Q: The target is the iron transporter FeoA: MPNNVCLLSDLTPGDSAIITSISEEAPDAVRRRLNDLGFAPGTPITMTRRAPMGDPSMFRLRDYNICLRKSEAQQLHVTTPTSP

The starting antibody Fv, with its heavy (HC) and light (LC) chains each numbered sequentially, is: VH: DVQLQESGPSLVKPSQTLSLTCSVTGDSVTFGWWSWIRKFPGNRLEYMGYVSNNGKTGYNPSLKSRISITRDTSKNQYYLDLNSVTTEDTATYYCANALFIYWGQGTLVTVSA VL: DIVLTQSPATLSVTPGNSVSLSCRASQSAGTGLHWYQQKSHESPRLLIKAAKYRDSGIPSRFSGSGSGTDFTLSINSVETEDFGMYFCQQMYSFPLTFGGGTKLEIK

Structure prediction before any mutation:
């Protein structure tokens, strides 16, 4: 994988990214839920915090925060401005 | 509504440090990432680097550790320091949020003896 | 570094006609490619995210396509406010890079 393309689940607190795609292997229910929650391709997003146990993670979309479990976030490909 | 504004000197002498400030309104520099980009004469754009909400930075290797990007959360500002400038550093400097959705108006910095 | 090559360097068009602008990457940029418009003495304006998704407020006459190494920005029925510079930018591999630009001009 190139350095600036990763899974949404790979972000750490403070990282921002643009969602590029939802995994083609994502279960239909997960895909629908991610779209309904606003995790659609083209969406800017920031990872804000991770629970102490390492899951779930909180993400900021525009005006609100949504928690996703790793199993959900790993279905989203993103690009980031970060250096690896 | 997020707005970014660059400020700093328009003329810097060779070998000095170029220092710029980006003032942010409508969002907090404690959230997300904040970047510097420059545009050379001839319209070539170069991504310089970023600073994040936890102080993490990433710099373009082309700047060979001459670059430092820092922030002051109490003033809601972030900064560019570029050391040891030459005339080749003459450019218009932009601040932008990490995803380049919001850009400042740009400030021309000329490096000349 | 991923080098982005934009062509043509200058594209002359009569308002009302449609155009396509090309951006080719020296190695795969996946879909991590974005398009910006920059008019004289202004800052860049984000048009298209992730190869094909218009940013908020961007007119539907702008569209993007492509993945990997070949990307296209299309403008249907060019309007007079569309003239200016267009840049592609990749966020696929660090360092982030920009293309050299295409100037869209009248006629």
């Amino acid at each position: 994988m190139p350095n600036n393309v990763c899974l949404l689940s790979d972000l750490t607190p403070g990282d921002s990214a643009i969602i590029t795609s939802i995994s083609e292997e994502a279960p239909d229910a997960v895909r629908r839920r991610l779209n309904d929650l606003g995790f659609a391709p083209g969406t800017p997003i920031t990872m804000t915090r991770r629970a102490p146990m390492g899951d779930p993670s909180m993400f900021r979309l525009r005006d609100y925060n949504i928690c996703l479990r790793k199993s959900e976030a790993q279905q989203l490909h993103v690009t980031t401005p970060t250096s690896p | 509504d997020v707005q970014l504004q660059e400020s700093g000197p328009s003329l810097v002498k060779p070998s000095q440090t170029l220092s710029l400030t980006c003032s942010v309104t409508g969002d907090s520099v404690t959230f997300g990432w904040w970047s510097w980009i420059r545009k050379f004469p001839g319209n070539r754009l170069e991504y310089m680097g970023y600073v994040s909400n936890n102080g993490k930075t990433g710099y373009n290797p082309s700047l060979k550790s001459r670059i430092s990007i820092t922030r002051d959360t109490s003033k809601n500002q972030y900064y560019l320091d570029l050391n040891s400038v030459t005339t080749e550093d003459t450019a218009t400097y932009y601040c932008a949020n990490a995803l380049f959705i919001y850009w400042g108006q740009g400030t021309l910095v000329t490096v000349s003896a | 570094d991923i080098v982005l090559t934009q062509s043509p360097a200058t594209l002359s068009v009569t308002p009302g006609n449609s155009v396509s602008l090309s951006c080719r990457a020296s190695q795969s940029a996946g879909t991590g490619l974005h398009w910006y418009q920059q008019k004289s003495h202004e800052s860049p304006r984000l048009l298209i995210k992730a190869a094909k998704y218009r940013d908020s407020g961007i007119p539907s006459r702008f569209s993007g396509s492509g993945s990997g190494t070949d990307f296209t920005l299309s403008i249907n029925s060019v309007e007079t406010e569309d003239f200016g510079m267009y840049f592609c930018q990749q966020m696929y591999s660090f360092p982030l890079t920009f293309g050299g630009g295409t100037k869209l001009e009248i006629k």

A: Structures and outcomes alike come from computation, not from experiment.

Q: Is this binder improved by HC p.Trp33Arg/LC p.Tyr92Met?

A: It appears not; predicted binding worsens. HC Trp33, in CDR-H1, rests against FeoA's Asp15, Ser16 and Thr80 through Thr82, while LC Tyr92, in CDR-L3, contacts its Pro2, Asn4 and Val5. The variant cannot be placed reliably, so neither substitution's effect can be traced.

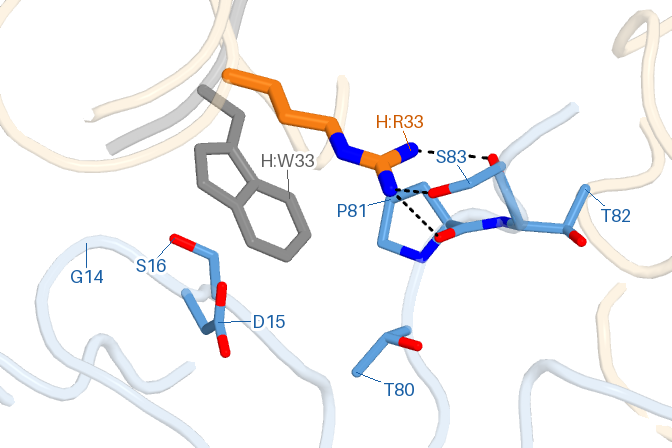
HC p.Trp33Arg, old side chain gray and new orange, with FeoA's Asp15, Ser16 and Pro81 in blue. Here and below, any dashes link polar atoms that lie close in one sampled model; the description keeps to bonds found in a majority of the models.

Q: I need a binder at least as good as the incumbent, the best design so far. Does LC p.Met91Phe clear that bar?

A: Yes, it is predicted to surpass it, and is kept. This CDR-L3 residue holds on to FeoA's Thr79 and Pro81 and trades Thr80 for Ile18. The ring may bridge those nonpolar surfaces better. Elsewhere, LC Asp55 gains a salt bridge to FeoA's Arg62.

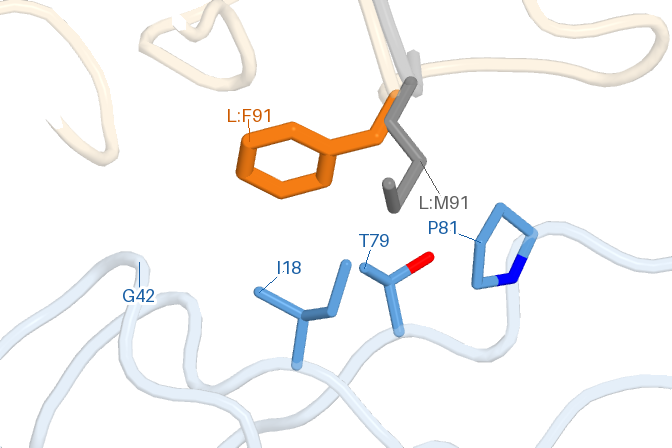
LC p.Met91Phe near FeoA's Ile18, Thr79 and Pro81, with the old binder overlaid on the new pose.

Q: Does HC p.Trp33Lys/LC p.Leu96Phe bind more tightly than the incumbent?

A: Yes, more tightly as modelled, and both carry forward. HC Lys33 exchanges tryptophan's broad packing for a hydrogen bond to FeoA's Ser83. In CDR-L3, LC Phe96 presses on the target's Pro81, which leucine only grazes. The pose also shifts, so credit cannot be divided.

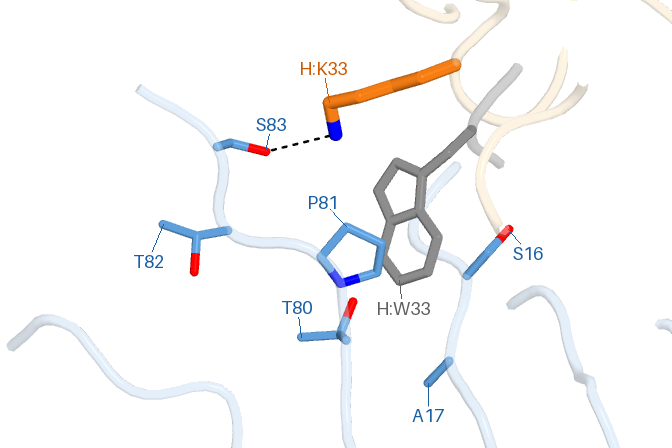
HC p.Trp33Lys with FeoA's Ser16, Pro81 and Ser83.

Q: Does HC p.Lys33Tyr/LC p.Phe94Leu improve the binder?

A: It appears not; predicted binding worsens sharply. HC Tyr33 reaches FeoA's Pro81 but forfeits the Ser83 hydrogen bond. LC Leu94, in CDR-L3, loses phenylalanine's contact with the target's Pro84, perhaps for lack of reach.

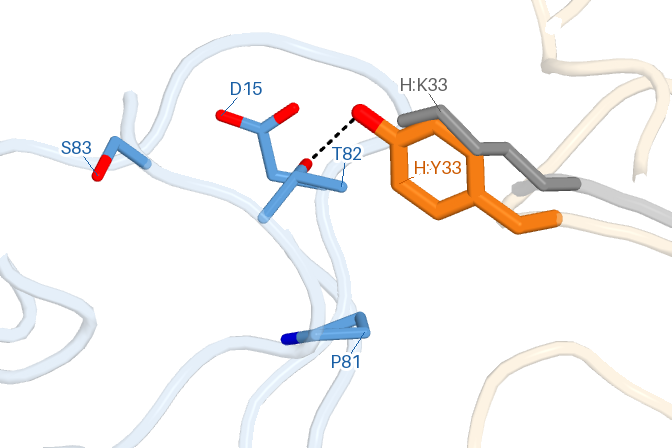
HC p.Lys33Tyr with FeoA's Asp15, Pro81 and Ser83.

Q: Does the reversion LC p.Phe91Met at least match the incumbent?

A: No, it is predicted to fall short. Methionine retains FeoA's Pro81 but loses Thr79, Thr80 and a backbone hydrogen bond to Thr82. The rigid ring probably seats the loop better along this stretch.

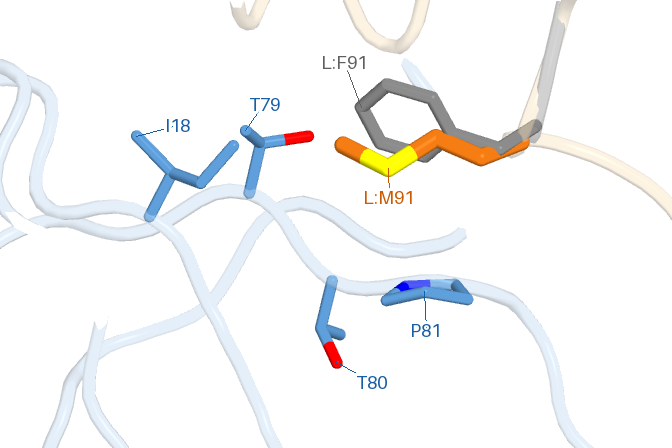
LC p.Phe91Met with FeoA's Thr79, Thr80 and Pro81.

Q: Does HC p.Lys33Ile/LC p.Thr31Gln bind more tightly?

A: No, far less tightly in the prediction. HC Ile33 meets FeoA's Ser16 and Pro81, but its nonpolar side chain cannot hydrogen-bond to Ser83. LC residue 31, in CDR-L1, swaps a glancing contact with the target's Thr79 for one with Thr20. The pose moves, and HC Leu99 loses FeoA's Ser16 and Pro44, which may add to the cost.

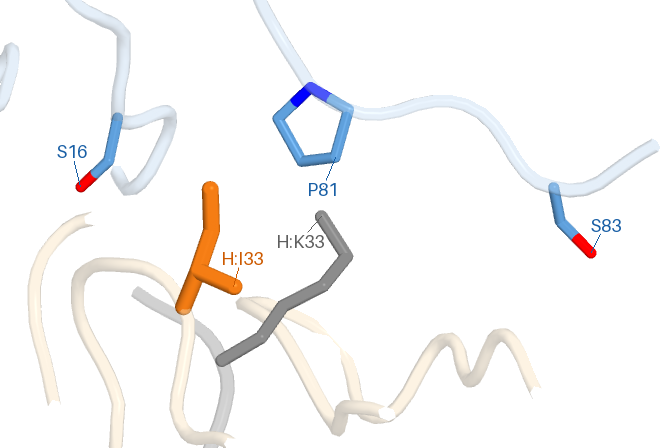
HC p.Lys33Ile with FeoA's Ser16, Pro81 and Ser83.

Q: Is the binder improved by LC p.Phe91Met/LC p.Tyr92Asn?

A: Apparently not; computed binding weakens. LC Asn92 replaces packing against FeoA's Asn4 with hydrogen bonds to Asn3 and Asn4. LC Met91 keeps its backbone bond to the target's Thr82 this time, but again loses Thr79 and Thr80, suggesting that the missing packing matters.

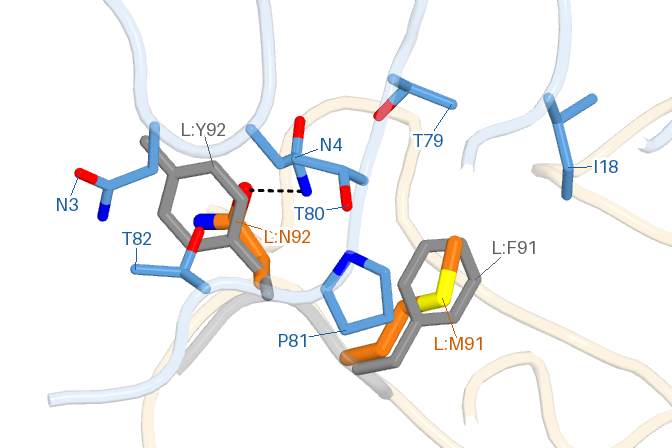
LC p.Phe91Met/LC p.Tyr92Asn with FeoA's Asn3, Asn4 and Thr79 through Thr82.

Q: Is LC p.Phe94Trp/LC p.Phe96Pro at least as good as the incumbent?

A: Yes, a predicted match, so the incumbent stays. LC Trp94 spreads from FeoA's Pro84 onto Thr82 and Ser83, while LC Pro96 touches Thr82 instead of Pro81. HC Lys33 and LC Tyr92 each lose a hydrogen bond, so gains and losses may cancel.

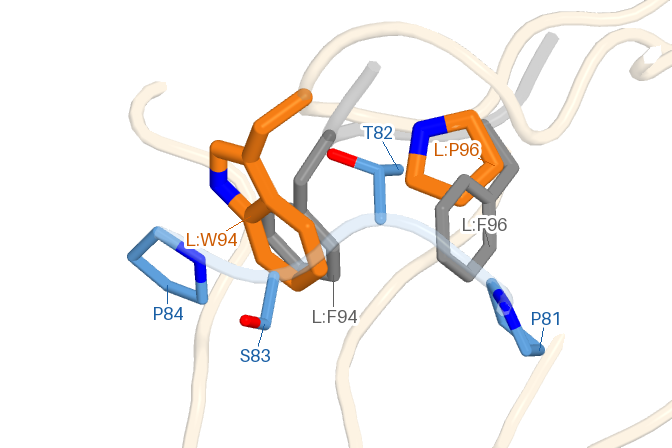
LC p.Phe94Trp/LC p.Phe96Pro with FeoA's Pro81 through Pro84.

Q: Does LC p.Lys49Asn/LC p.Tyr53Phe tighten binding?

A: No, it is expected to loosen it. In the framework, LC Asn49 keeps FeoA's Ile18 and adds a hydrogen bond to the Gly42 backbone. In CDR-L2, LC Phe53 lacks a hydroxyl and lies against the target's Thr20 instead of hydrogen-bonding to it. These contacts do not clearly explain the loss.

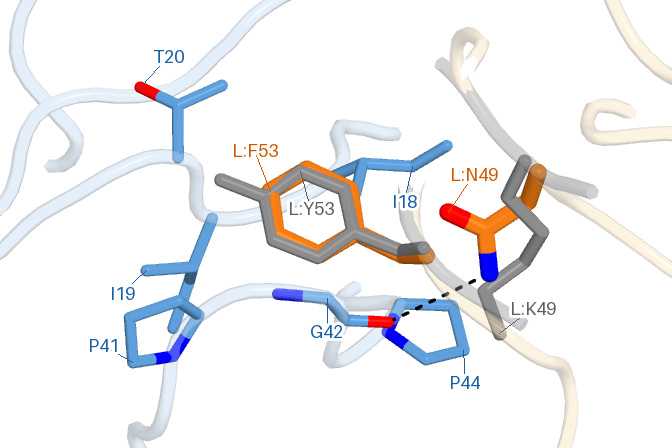
LC p.Lys49Asn/LC p.Tyr53Phe with FeoA's Ile18, Thr20 and Gly42.

Q: Is LC p.Phe91Met/LC p.Phe94Trp an improvement?

A: It appears not; predicted binding hardly changes, and the incumbent remains. LC Met91 again gives up FeoA's Thr79 and Thr80, while LC Trp94 covers Ser83 as well as Pro84. Since methionine alone is unfavorable, the larger ring plausibly compensates.

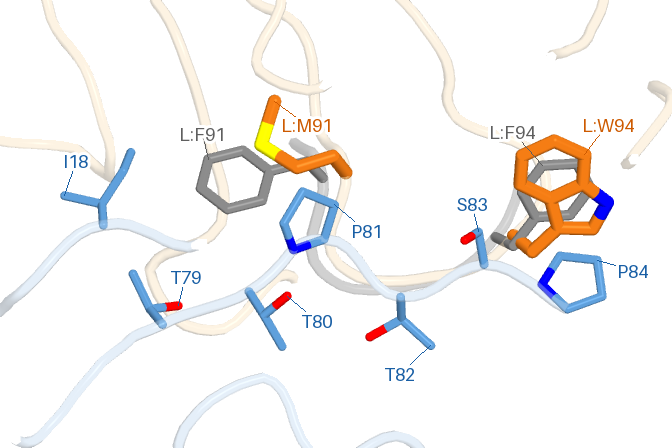
LC p.Phe91Met/LC p.Phe94Trp with FeoA's Thr79 through Pro84.

Q: Does HC p.Leu99Tyr clear the incumbent's bar?

A: No, it is predicted to fall far short. HC Leu99, in CDR-H3, nestles among FeoA's Ser16, Ala17, Ile18, Pro44 and Pro81. Tyrosine may be too bulky for this largely nonpolar site, though the variant yields no dependable structure to confirm that.

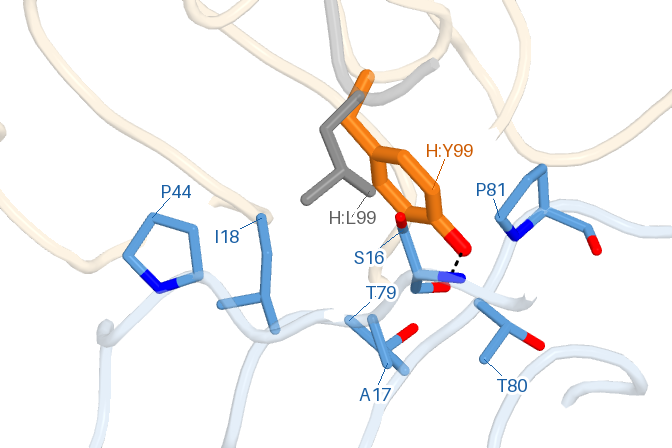
HC p.Leu99Tyr with FeoA's Ile18, Pro44 and Pro81.

Q: Does LC p.Gly30Asn/LC p.Tyr53Phe bind more tightly than the incumbent?

A: Yes, more tightly by prediction, and it takes over. LC residue 30, in CDR-L1, has no lasting contact before or after. LC Phe53 again trades its hydrogen bond to FeoA's Thr20 for packing, keeping Pro41 and Gly42, and LC Thr31 gains a hydrogen bond to the target's Thr79. Neither substitution is isolated, but the hydroxyl seems dispensable here.

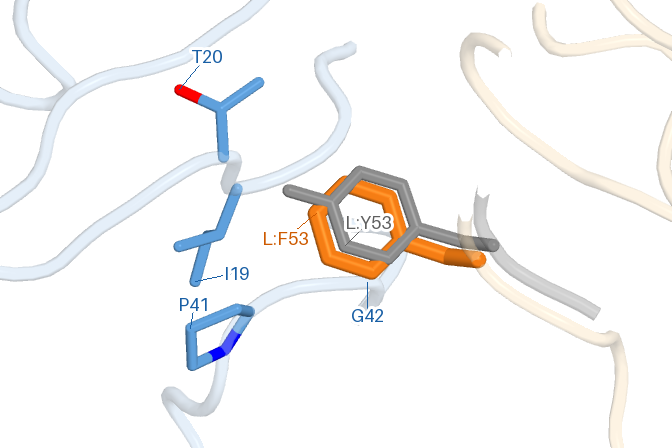
LC p.Tyr53Phe with FeoA's Thr20, Pro41 and Gly42.

Q: Does LC p.Tyr92Asn alone improve the binder?

A: Seemingly not; modelled binding is about the same, so tyrosine stays. Asparagine keeps the backbone bond to FeoA's Thr82 and adds packing and a hydrogen bond at Asn4. That bond may merely replace one to water.

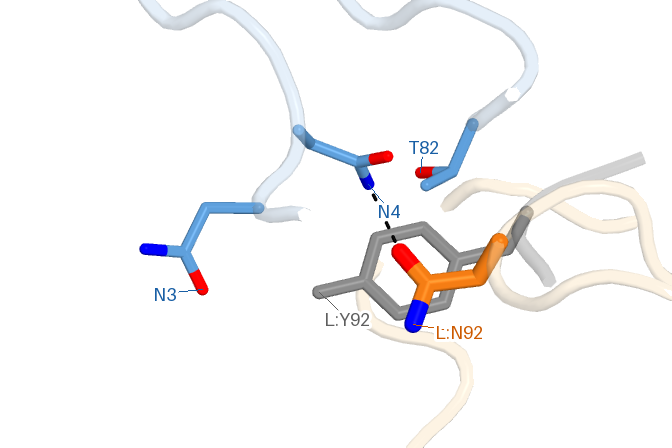
LC p.Tyr92Asn with FeoA's Asn3, Asn4 and Thr82.

Q: Does HC p.Asp27Glu/HC p.Leu99Phe/LC p.Ala50Gly at least equal the incumbent?

A: No, predicted binding falls far below it. HC Glu27, in CDR-H1, loses a faint contact with FeoA's Arg60. HC Phe99 loses the target's Pro44, and LC Gly50, in CDR-L2, only skims Ile18 without alanine's methyl group. A ring may again fit poorly at HC 99, but any of the three could contribute.

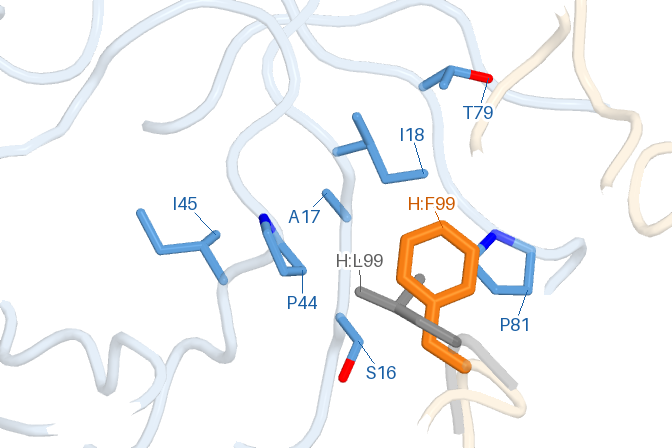
HC p.Leu99Phe with FeoA's Ile18, Pro44 and Pro81.

Q: Does HC p.Ile101Asp bind more tightly?

A: No, about as tightly in the model, and it is not kept. This CDR-H3 residue largely lets go of FeoA's Pro44, while hydrogen bonds rearrange elsewhere. Tolerance of a charge suggests a peripheral position.

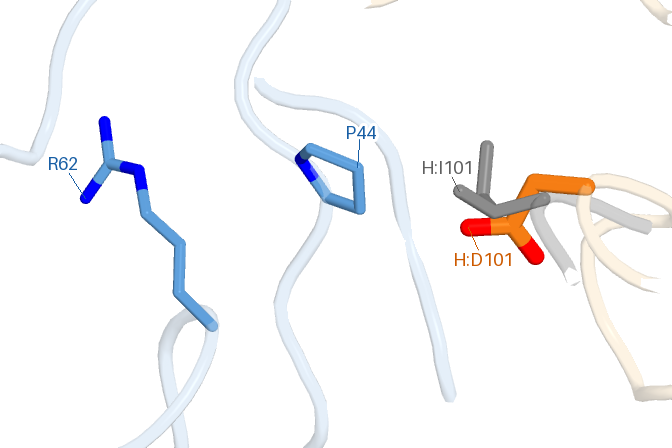
HC p.Ile101Asp with FeoA's Pro44 and Arg62.

Q: Is the binder improved by HC p.Phe31Leu/HC p.Gly32Glu/HC p.Ala98Asn?

A: It appears so; predicted binding strengthens, and all three are kept. In CDR-H1, HC Leu31 preserves packing against FeoA's Thr48, and HC Glu32 hydrogen-bonds to Ser16, whereas glycine only brushes Gly14 and Thr46. HC residue 98, in CDR-H3, stays marginal beside the target's Pro81. Glutamate's new bond is a plausible contributor, though no variant isolates it.

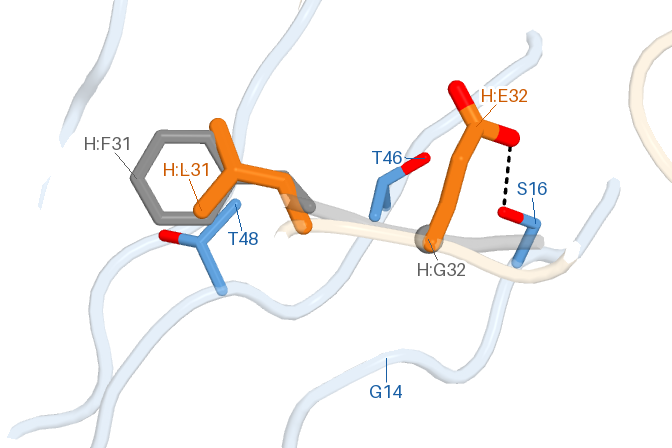
HC p.Phe31Leu/HC p.Gly32Glu with FeoA's Gly14, Ser16, Thr46 and Thr48.

Q: Does LC p.Phe96Tyr meet the incumbent's standard?

A: Yes, it is predicted to match it, without displacing it. The ring keeps FeoA's Pro81 and adds packing and a hydrogen bond at Thr82. The cost of stripping water from the hydroxyl may offset the gain.

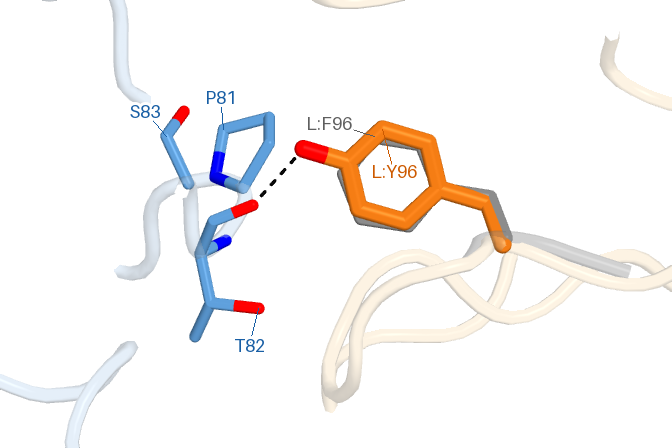
LC p.Phe96Tyr with FeoA's Pro81, Thr82 and Ser83.

Q: Which design is best overall?

A: The one carrying HC p.Phe31Leu/p.Gly32Glu/p.Trp33Lys/p.Ala98Asn and LC p.Gly30Asn/p.Tyr53Phe/p.Met91Phe/p.Leu96Phe. Its interface is confidently modelled, and it is predicted to bind far better than the start. Its sequence is: VH: DVQLQESGPSLVKPSQTLSLTCSVTGDSVTLEKWSWIRKFPGNRLEYMGYVSNNGKTGYNPSLKSRISITRDTSKNQYYLDLNSVTTEDTATYYCANNLFIYWGQGTLVTVSA VL: DIVLTQSPATLSVTPGNSVSLSCRASQSANTGLHWYQQKSHESPRLLIKAAKFRDSGIPSRFSGSGSGTDFTLSINSVETEDFGMYFCQQFYSFPFTFGGGTKLEIK

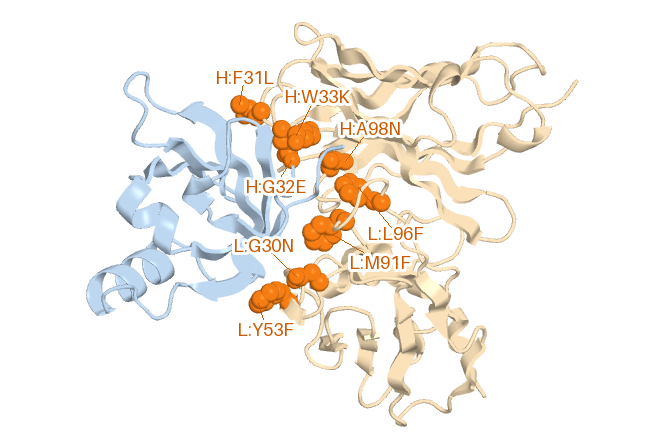
The whole final complex, FeoA pale blue and binder pale orange, with side chains that differ from the start as orange spheres.

Q: What does FeoA want from a binder?

A: The predictions favor leucine at HC 99, against FeoA's Ser16 through Ile18, Pro44 and Pro81, and aromatic rings at LC 91, 94 and 96 along its Thr79 through Pro84. LC Phe91 has the clearest support.

They also favor polar side chains in CDR-H1: in the final model, HC Glu32 hydrogen-bonds to FeoA's Ser16 and HC Lys33 forms a salt bridge with its Asp15. LC Lys49, Ala50 and Phe53 cover the target's Ile18, Thr20, Pro41 and Gly42. The evidence for both groups comes from combined substitutions.

The predictions disfavor aromatic rings at HC 99 and, unless compensated, methionine at LC 91. Less certainly, they disfavor isoleucine or tyrosine at HC 33 and smaller residues at LC 49, 50 and 94. HC 101 tolerates aspartate, and extra hydrogen bonds at LC 92 or 96 bring no clear predicted gain.